Minibinder variants against an Enterococcus DksA C4-type domain-containing protein

The target is a DksA C4-type domain-containing protein from Enterococcus, and the sequence used here may be just one domain of it.

Target sequence: MKINDGKKYKFKTSFVFQEEEILQEDIIGINDIELPVAYCDVYREDEYGMKRLRTIEINLARLKQSIDFESEATYYGECEECRYMLNEYPSGAWGVGYVCAPCAKKLRGEYEL

Starting minibinder, 63 residues long: SSYVFNLEGIIVRVYREGGKWKAEFLNMDFEDEYMDYINKELSEVDPDDVEEARDTLYDLTFH

Computed backbone of the complex, before any changes:
């Protein structure tokens, strides 16, 4: 099984990484791979969505050991306005930035007319 | 001879080839590019120092 940039994963179980707890339900988004490490964002669910906890640099061997490969999905990054993880490519945000649909609507509404 | 290490669940065999340390992951697979990187780093370790080879692998894989 291969780890790919632009993908996100859940974890097999909770564990401690660099003295901080990562939970099974957390999501890791892969931004870039520069051997032997991946540069990643770690997210945790709150009442509004997936909020970034931290950005980490993690060895590929450790990452491969930890992730649930069956959970693989596309990582679209995060909304630049609200900072929550994007659930889809922000195609409707053309002209306002890399933002989620609610934020795009808000920003466009402020500048219509 | 060869040596097998358990690096907190990552199982690695190290052996000498051409007077240099080489590694083989036994419970996961990597592309040639990753293995070339690992083996290049191991090639700098004294071929008589198995403890340094293990420590180098641990540093390359654990963090």
């Amino acid at each position: 099984m291969k780890i790919n940039d632009g993908k996100k994963y859940k974890f097999k179980t909770s564990f401690v990484f660099q003295e901080e707890e990562i939970l099974q339900e957390d999501i890791i988004g892969i931004n870039d791979i520069e051997l032997p490490v991946a540069y990643c964002d770690v997210y945790r669910e709150d009442e509004y969505g997936m909020k970034r906890l931290r950005t980490i640099e993690i060895n590929l061997a450790r990452l491969k050991q930890s992730i649930d490969f069956e959970s693989e999905a596309t990582y679209y990054g995060e909304c630049e306005e609200c900072r929550y993880m994007l659930n889809e490519y922000p195609s409707g945000a053309w002209g306002v930035g890399y933002v989620c649909a609610p934020c795009a609507k808000k920003l466009r509404g402020e500048y219509e007319l | 001879s060869s040596y097998v290490f358990n690096l907190e669940g990552i199982i690695v065999r190290v052996y000498r080839e051409g007077g240099k340390w080489k590694a083989e992951f036994l419970n996961m697979d990597f592309e040639d590019e990753y293995m070339d990187y690992i083996n290049k780093e191991l090639s700098e370790v004294d071929p008589d120092d198995v403890e340094e080879a293990r420590d180098t692998l641990y540093d390359l894989t654990f963090h």

The site on the target takes in the helical residues L60, A61, R62, K64 and Q65, the strand residues F17 and N59, and the loop residues K2, L35 and P36. It therefore mixes nonpolar side chains with polar and positively charged ones. All the structures and binding effects below come from computation, and it would take experiments to confirm them. Each step mutates the best design so far and is compared with it, and mutations are always in the binder.

Step 1. D59N swaps an acid in the binder's second helix for a neutral amide. The starting design has no reliable placement on the target, so D59 has no assignable contacts. Predicted binding is about the same, and the mutation is not kept. The placement stays uncertain with asparagine, so removing this charge is not enough to settle it.

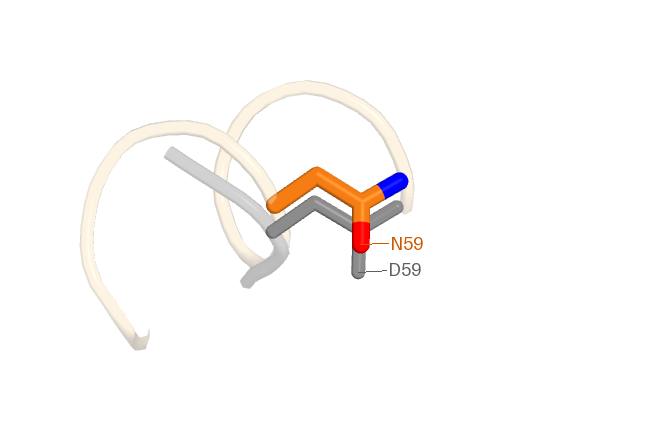
Close-up of D59N, with the old side chain in gray and the new one in orange; target residues are blue in these views, but none is near enough to be drawn here. Each close-up shows one of several predicted models, with close polar atoms joined by dashes; only those that persist from model to model count as bonds in the text.

Step 2. E33V puts a small, branched, nonpolar residue in the first helix, replacing a glutamate whose partners are likewise unknown. The variant scores about level with the start, which remains the best design so far. No dependable contacts emerge for the valine.

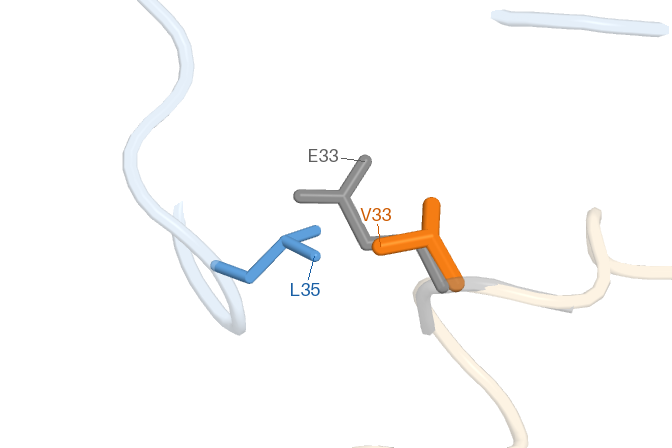
Close-up of E33V with target L35.

Step 3. L60V shortens a nonpolar side chain in the binder's second helix, again with no established contacts beforehand. This makes little difference to predicted binding, and leucine stays. The complex is still too uncertain to show what the position does.

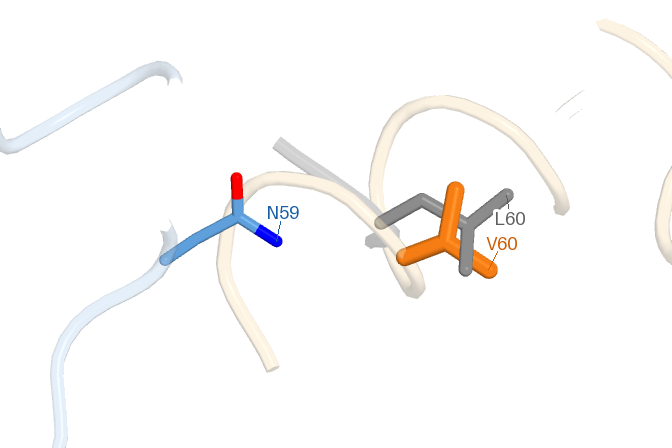
The binder's L60V mutation beside target N59.

Step 4. E31L makes a loop residue nonpolar, while Y37F removes a hydroxyl from the first helix. Neither original residue can be placed against the target with confidence. The double mutant is a poorer predicted binder and is dropped. Its position is also unresolved, and either mutation could be responsible.

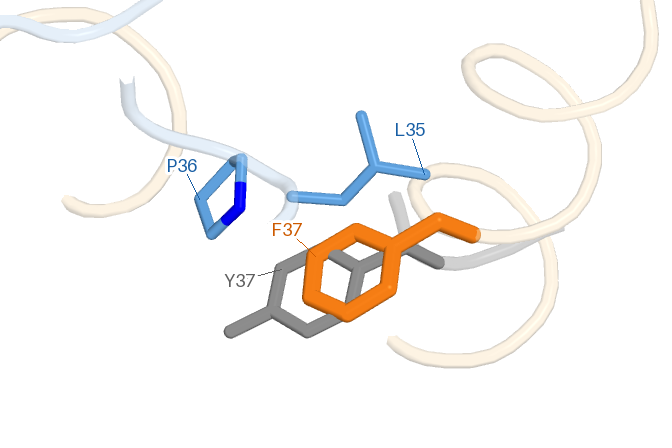
Close-up of Y37F with target L35 and P36.

Step 5. E33F and Y34W enlarge neighboring side chains in the first helix, neither of which has a defined partner yet. Together they are predicted to diminish binding, so the start is retained. There are no trustworthy new contacts to explain the loss, but adding aromatic bulk evidently does not guarantee a gain.

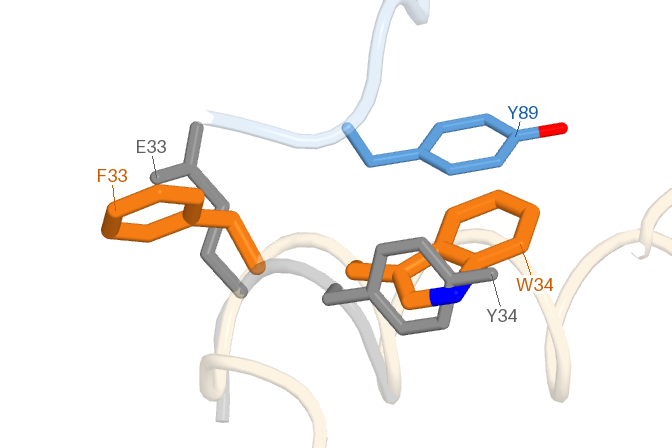
Y34W and E33F with target Y89, with the old binder laid onto the new pose.

Step 6. D29E lengthens an acidic loop residue, so far without assignable contacts, by one methylene. Predicted binding is essentially unchanged, and aspartate stays. This variant does yield a readable contact, a hydrogen bond from the backbone of E29 to target K64. Such a bond needs no particular side chain, which may be why the swap matters little.

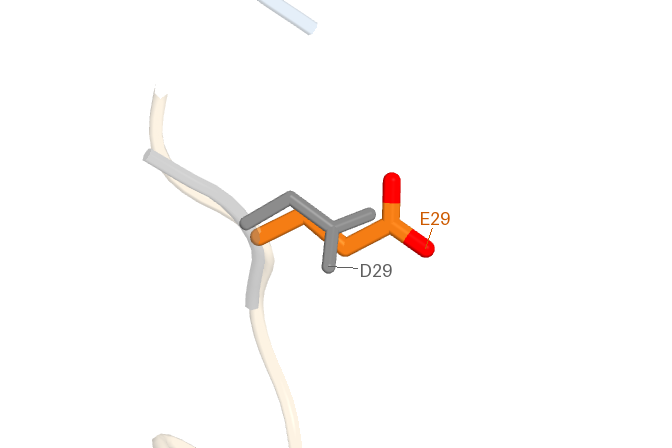
Close-up of D29E, with no target residue near enough to be drawn.

Step 7. F30L trades an aromatic ring for a smaller aliphatic side chain in the same loop. What F30 touches in the starting design is unclear. The variant is a better predicted binder and becomes the best design so far. L30 rests against target A61 and K64, plausibly because alanine's methyl and lysine's hydrocarbon stem suit a nonpolar partner. Without a reliable earlier structure, the contacts cannot say why leucine beats phenylalanine here.

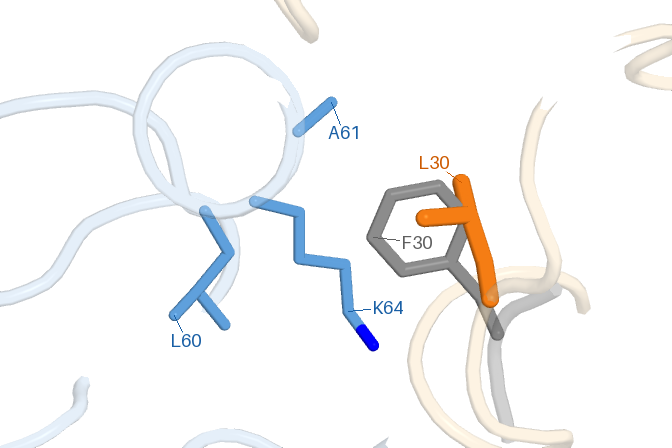
F30L shown with target L60, A61 and K64.

Step 8. With L30 carried forward, T61F puts a large ring in the second helix. Binder T61 lies against target A61 and shares a backbone-to-backbone hydrogen bond with target R62. The result is far inferior by the score, and threonine is kept. The binder no longer has a well-defined placement. A likely reason is that the chains come too close here to accommodate phenylalanine.

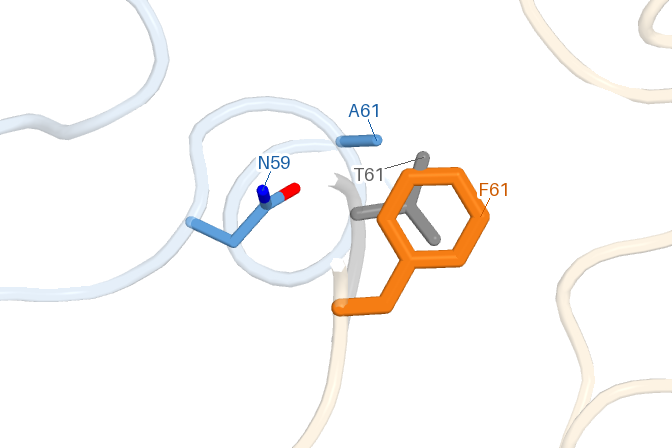
Close-up of T61F with target N59 and A61.

Step 9. M28F replaces a loop methionine that contacts target A61. This is predicted to diminish binding and is not carried forward. With F28 the docking becomes uncertain. Perhaps the flexible methionine adapts to the target's helix in a way that a rigid ring cannot.

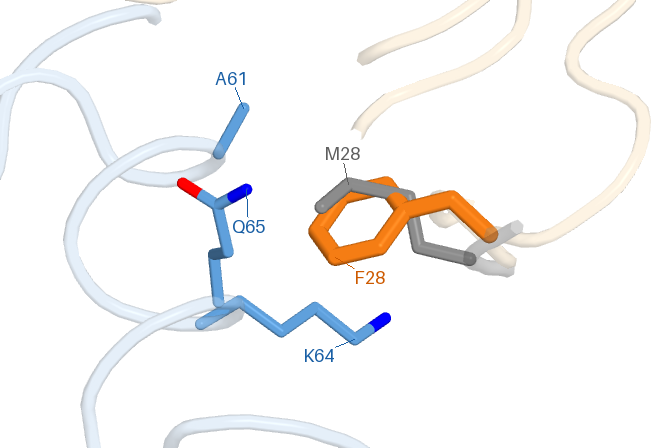
M28F alongside target A61, K64 and Q65.

Step 10. F62D introduces an acid in the second helix, where the binder's phenylalanine leans on target R62. The variant is a much poorer predicted binder and is discarded. Aspartate might seem a natural partner for arginine, yet no reliable arrangement results. This suggests that a broad ring against the arginine is worth more here than an opposite charge.

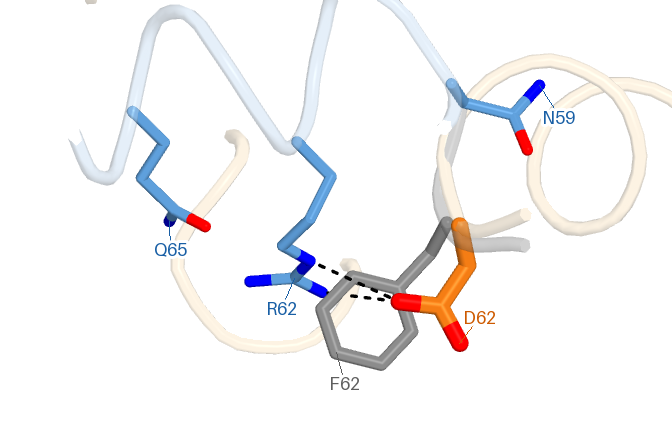
Close-up of F62D with target N59, R62 and Q65.

Step 11. F62Y adds a hydroxyl to that same ring against target R62. The mutation is predicted to boost binding, and it joins L30 in the best design so far. Y62 still lies against the arginine, consistent with a preference for an aromatic residue. Tyrosine may suit the polar surroundings better, though it shows no new contact that accounts for the gain.

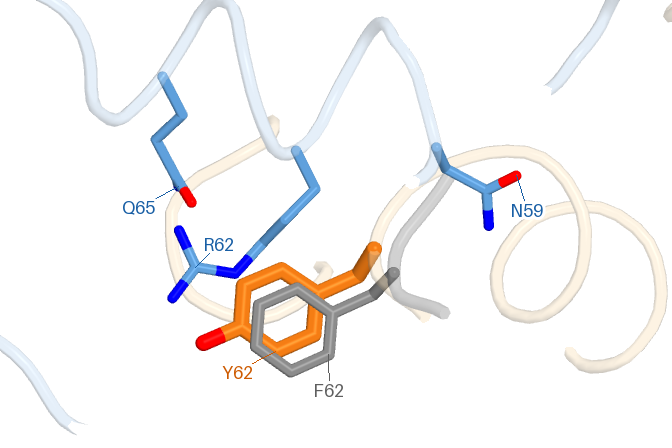
F62Y shown with target N59, R62 and Q65.

Step 12. V4T makes a residue in the first strand more polar, and L30F returns the loop position to phenylalanine. V4 has no persistent target contact, while L30 at this point touches only target K64. The pair is far superior by the score, and both mutations are kept. T4 has no lasting contact either, but F30 reaches target L60, A61 and K64. Elsewhere, binder I10 picks up target Q65, and binder M28 adds K64 and Q65. Binder E31 loses a salt bridge to K64, and binder Y34 gives up both its packing against A61 and its hydrogen bond to that residue's backbone. The larger ring may help reseat the binder on the target's helix, but neither mutation can take the credit alone, especially as leucine is favored in step 7. The best residue at position 30 may depend on the rest of the sequence.

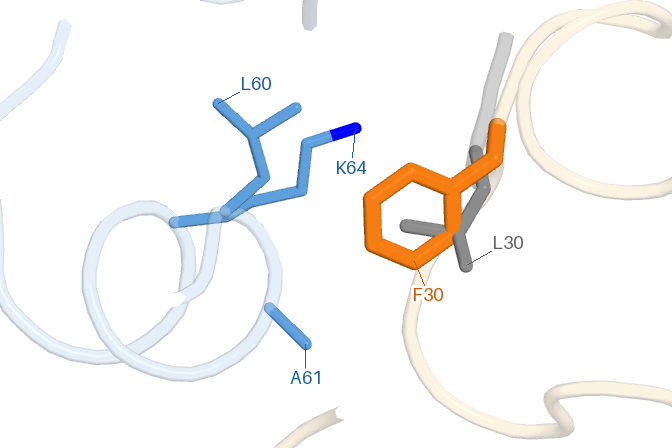
Close-up of L30F with target L60, A61 and K64.

Step 13. Y37P places proline in the first helix, where the tyrosine covers target L35 and P36. It is predicted to diminish binding sharply, so Y37 stays. P37 makes no consistent target contact, binder Y34 loses L35, and binder E31 stops packing against target K2. The backbone hydrogen bond from binder E8 moves from target Q65 to R62, which also gains a bond from the backbone of binder L7 and contact with binder I10. Proline removes the ring and probably distorts the helix, which could explain such widespread shifts.

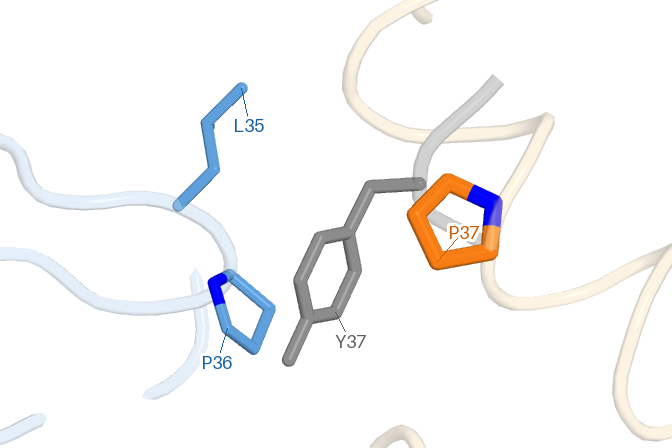
Y37P beside target L35 and P36.

Step 14. M28D and Y62D put acids in the loop and the second helix. M28 sits against target A61, K64 and Q65, while Y62 rests on target R62 and hydrogen-bonds to it through its own backbone. This gives a far poorer predicted binder, and neither mutation is kept. The variant cannot be placed reliably. Lost packing is the likely cause, and it agrees with step 10, although the share due to M28D cannot be separated out.

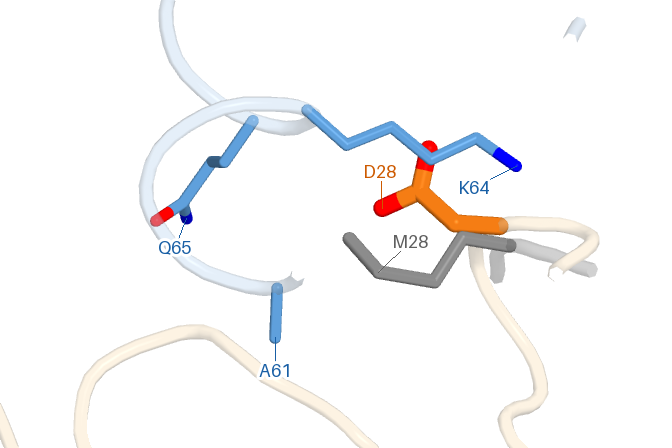
Close-up of M28D with target A61, K64 and Q65.

Step 15. G9Q adds a side chain to a loop glycine that only grazes target Q65, and Y34F removes the hydroxyl from a first-helix tyrosine touching target L35, P36 and L60. By the score the combination is far inferior, and it is dropped. Q9 still only brushes Q65, and F34 keeps P36 and L60 but loses L35. Binder I10 also parts from Q65, and binder M28 from A61 and K64. The loop may need glycine's backbone freedom, or the hydroxyl may help position the ring; this step cannot tell which.

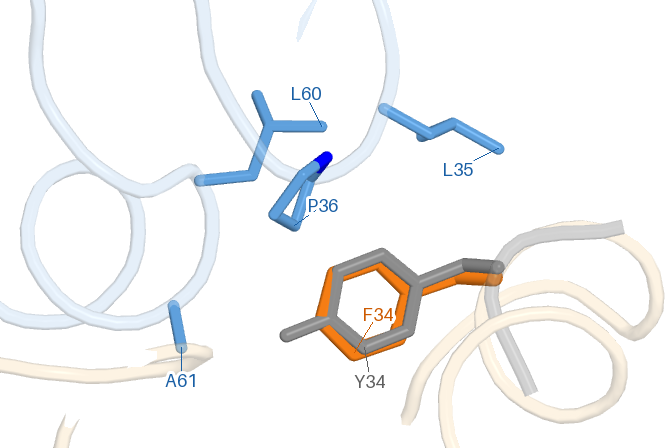
Y34F shown with target L35, P36, L60 and A61.

Step 16. H63Q changes the binder's C-terminal residue, which makes only glancing contact with target F17, N59 and R62. Predicted binding holds about steady, and histidine is retained. Glutamine skims the same residues, as might be expected of a position at the rim of the interface.

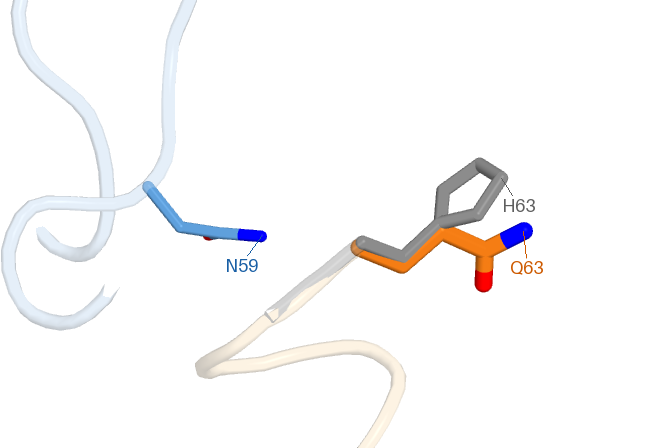
Close-up of H63Q with target N59.

The best design overall is the one from step 12. It differs from the start only by V4T and F62Y, since position 30 is back to phenylalanine. It is a far better predicted binder than the start, and its interface is modelled with confidence.

Final sequence: SSYTFNLEGIIVRVYREGGKWKAEFLNMDFEDEYMDYINKELSEVDPDDVEEARDTLYDLTYH

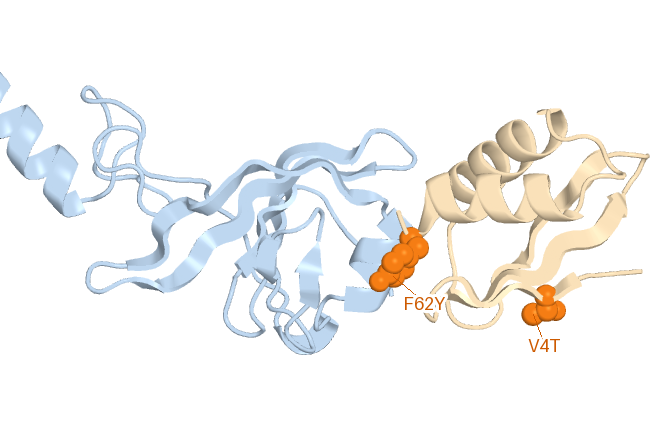
The whole final complex, with the target in pale blue, the binder in pale orange and the side chains that differ from the start as orange spheres.

For this target, the predictions favor a binder that covers the helical part of the site with nonpolar and aromatic side chains. Binder I10, a flexible M28 and a hydrophobic residue at position 30 together cover target L60, A61, K64 and Q65. The best combination has F30 with T4, although leucine does better in the starting background. Position 61 favors the compact threonine, whose backbone bonds to that of target R62, and position 62 favors a ring against that arginine, with tyrosine ahead of phenylalanine.

At the target's L35 and P36, the favored design presents Y34 and Y37 from an intact helix, with E33 also touching L35. Polar contacts complete the modelled interface: binder E31 forms a salt bridge with target K2, and the backbones of binder E8, D29 and D59 bond to target Q65, K64 and N59, respectively.

The predictions argue against phenylalanine at binder positions 28 or 61, proline at 37, and trading a packing side chain for aspartate just because a positive charge is nearby. They also disfavor the pairs E31L with Y37F, E33F with Y34W, and G9Q with Y34F, so keeping G9, Y34 and Y37 is the cautious choice.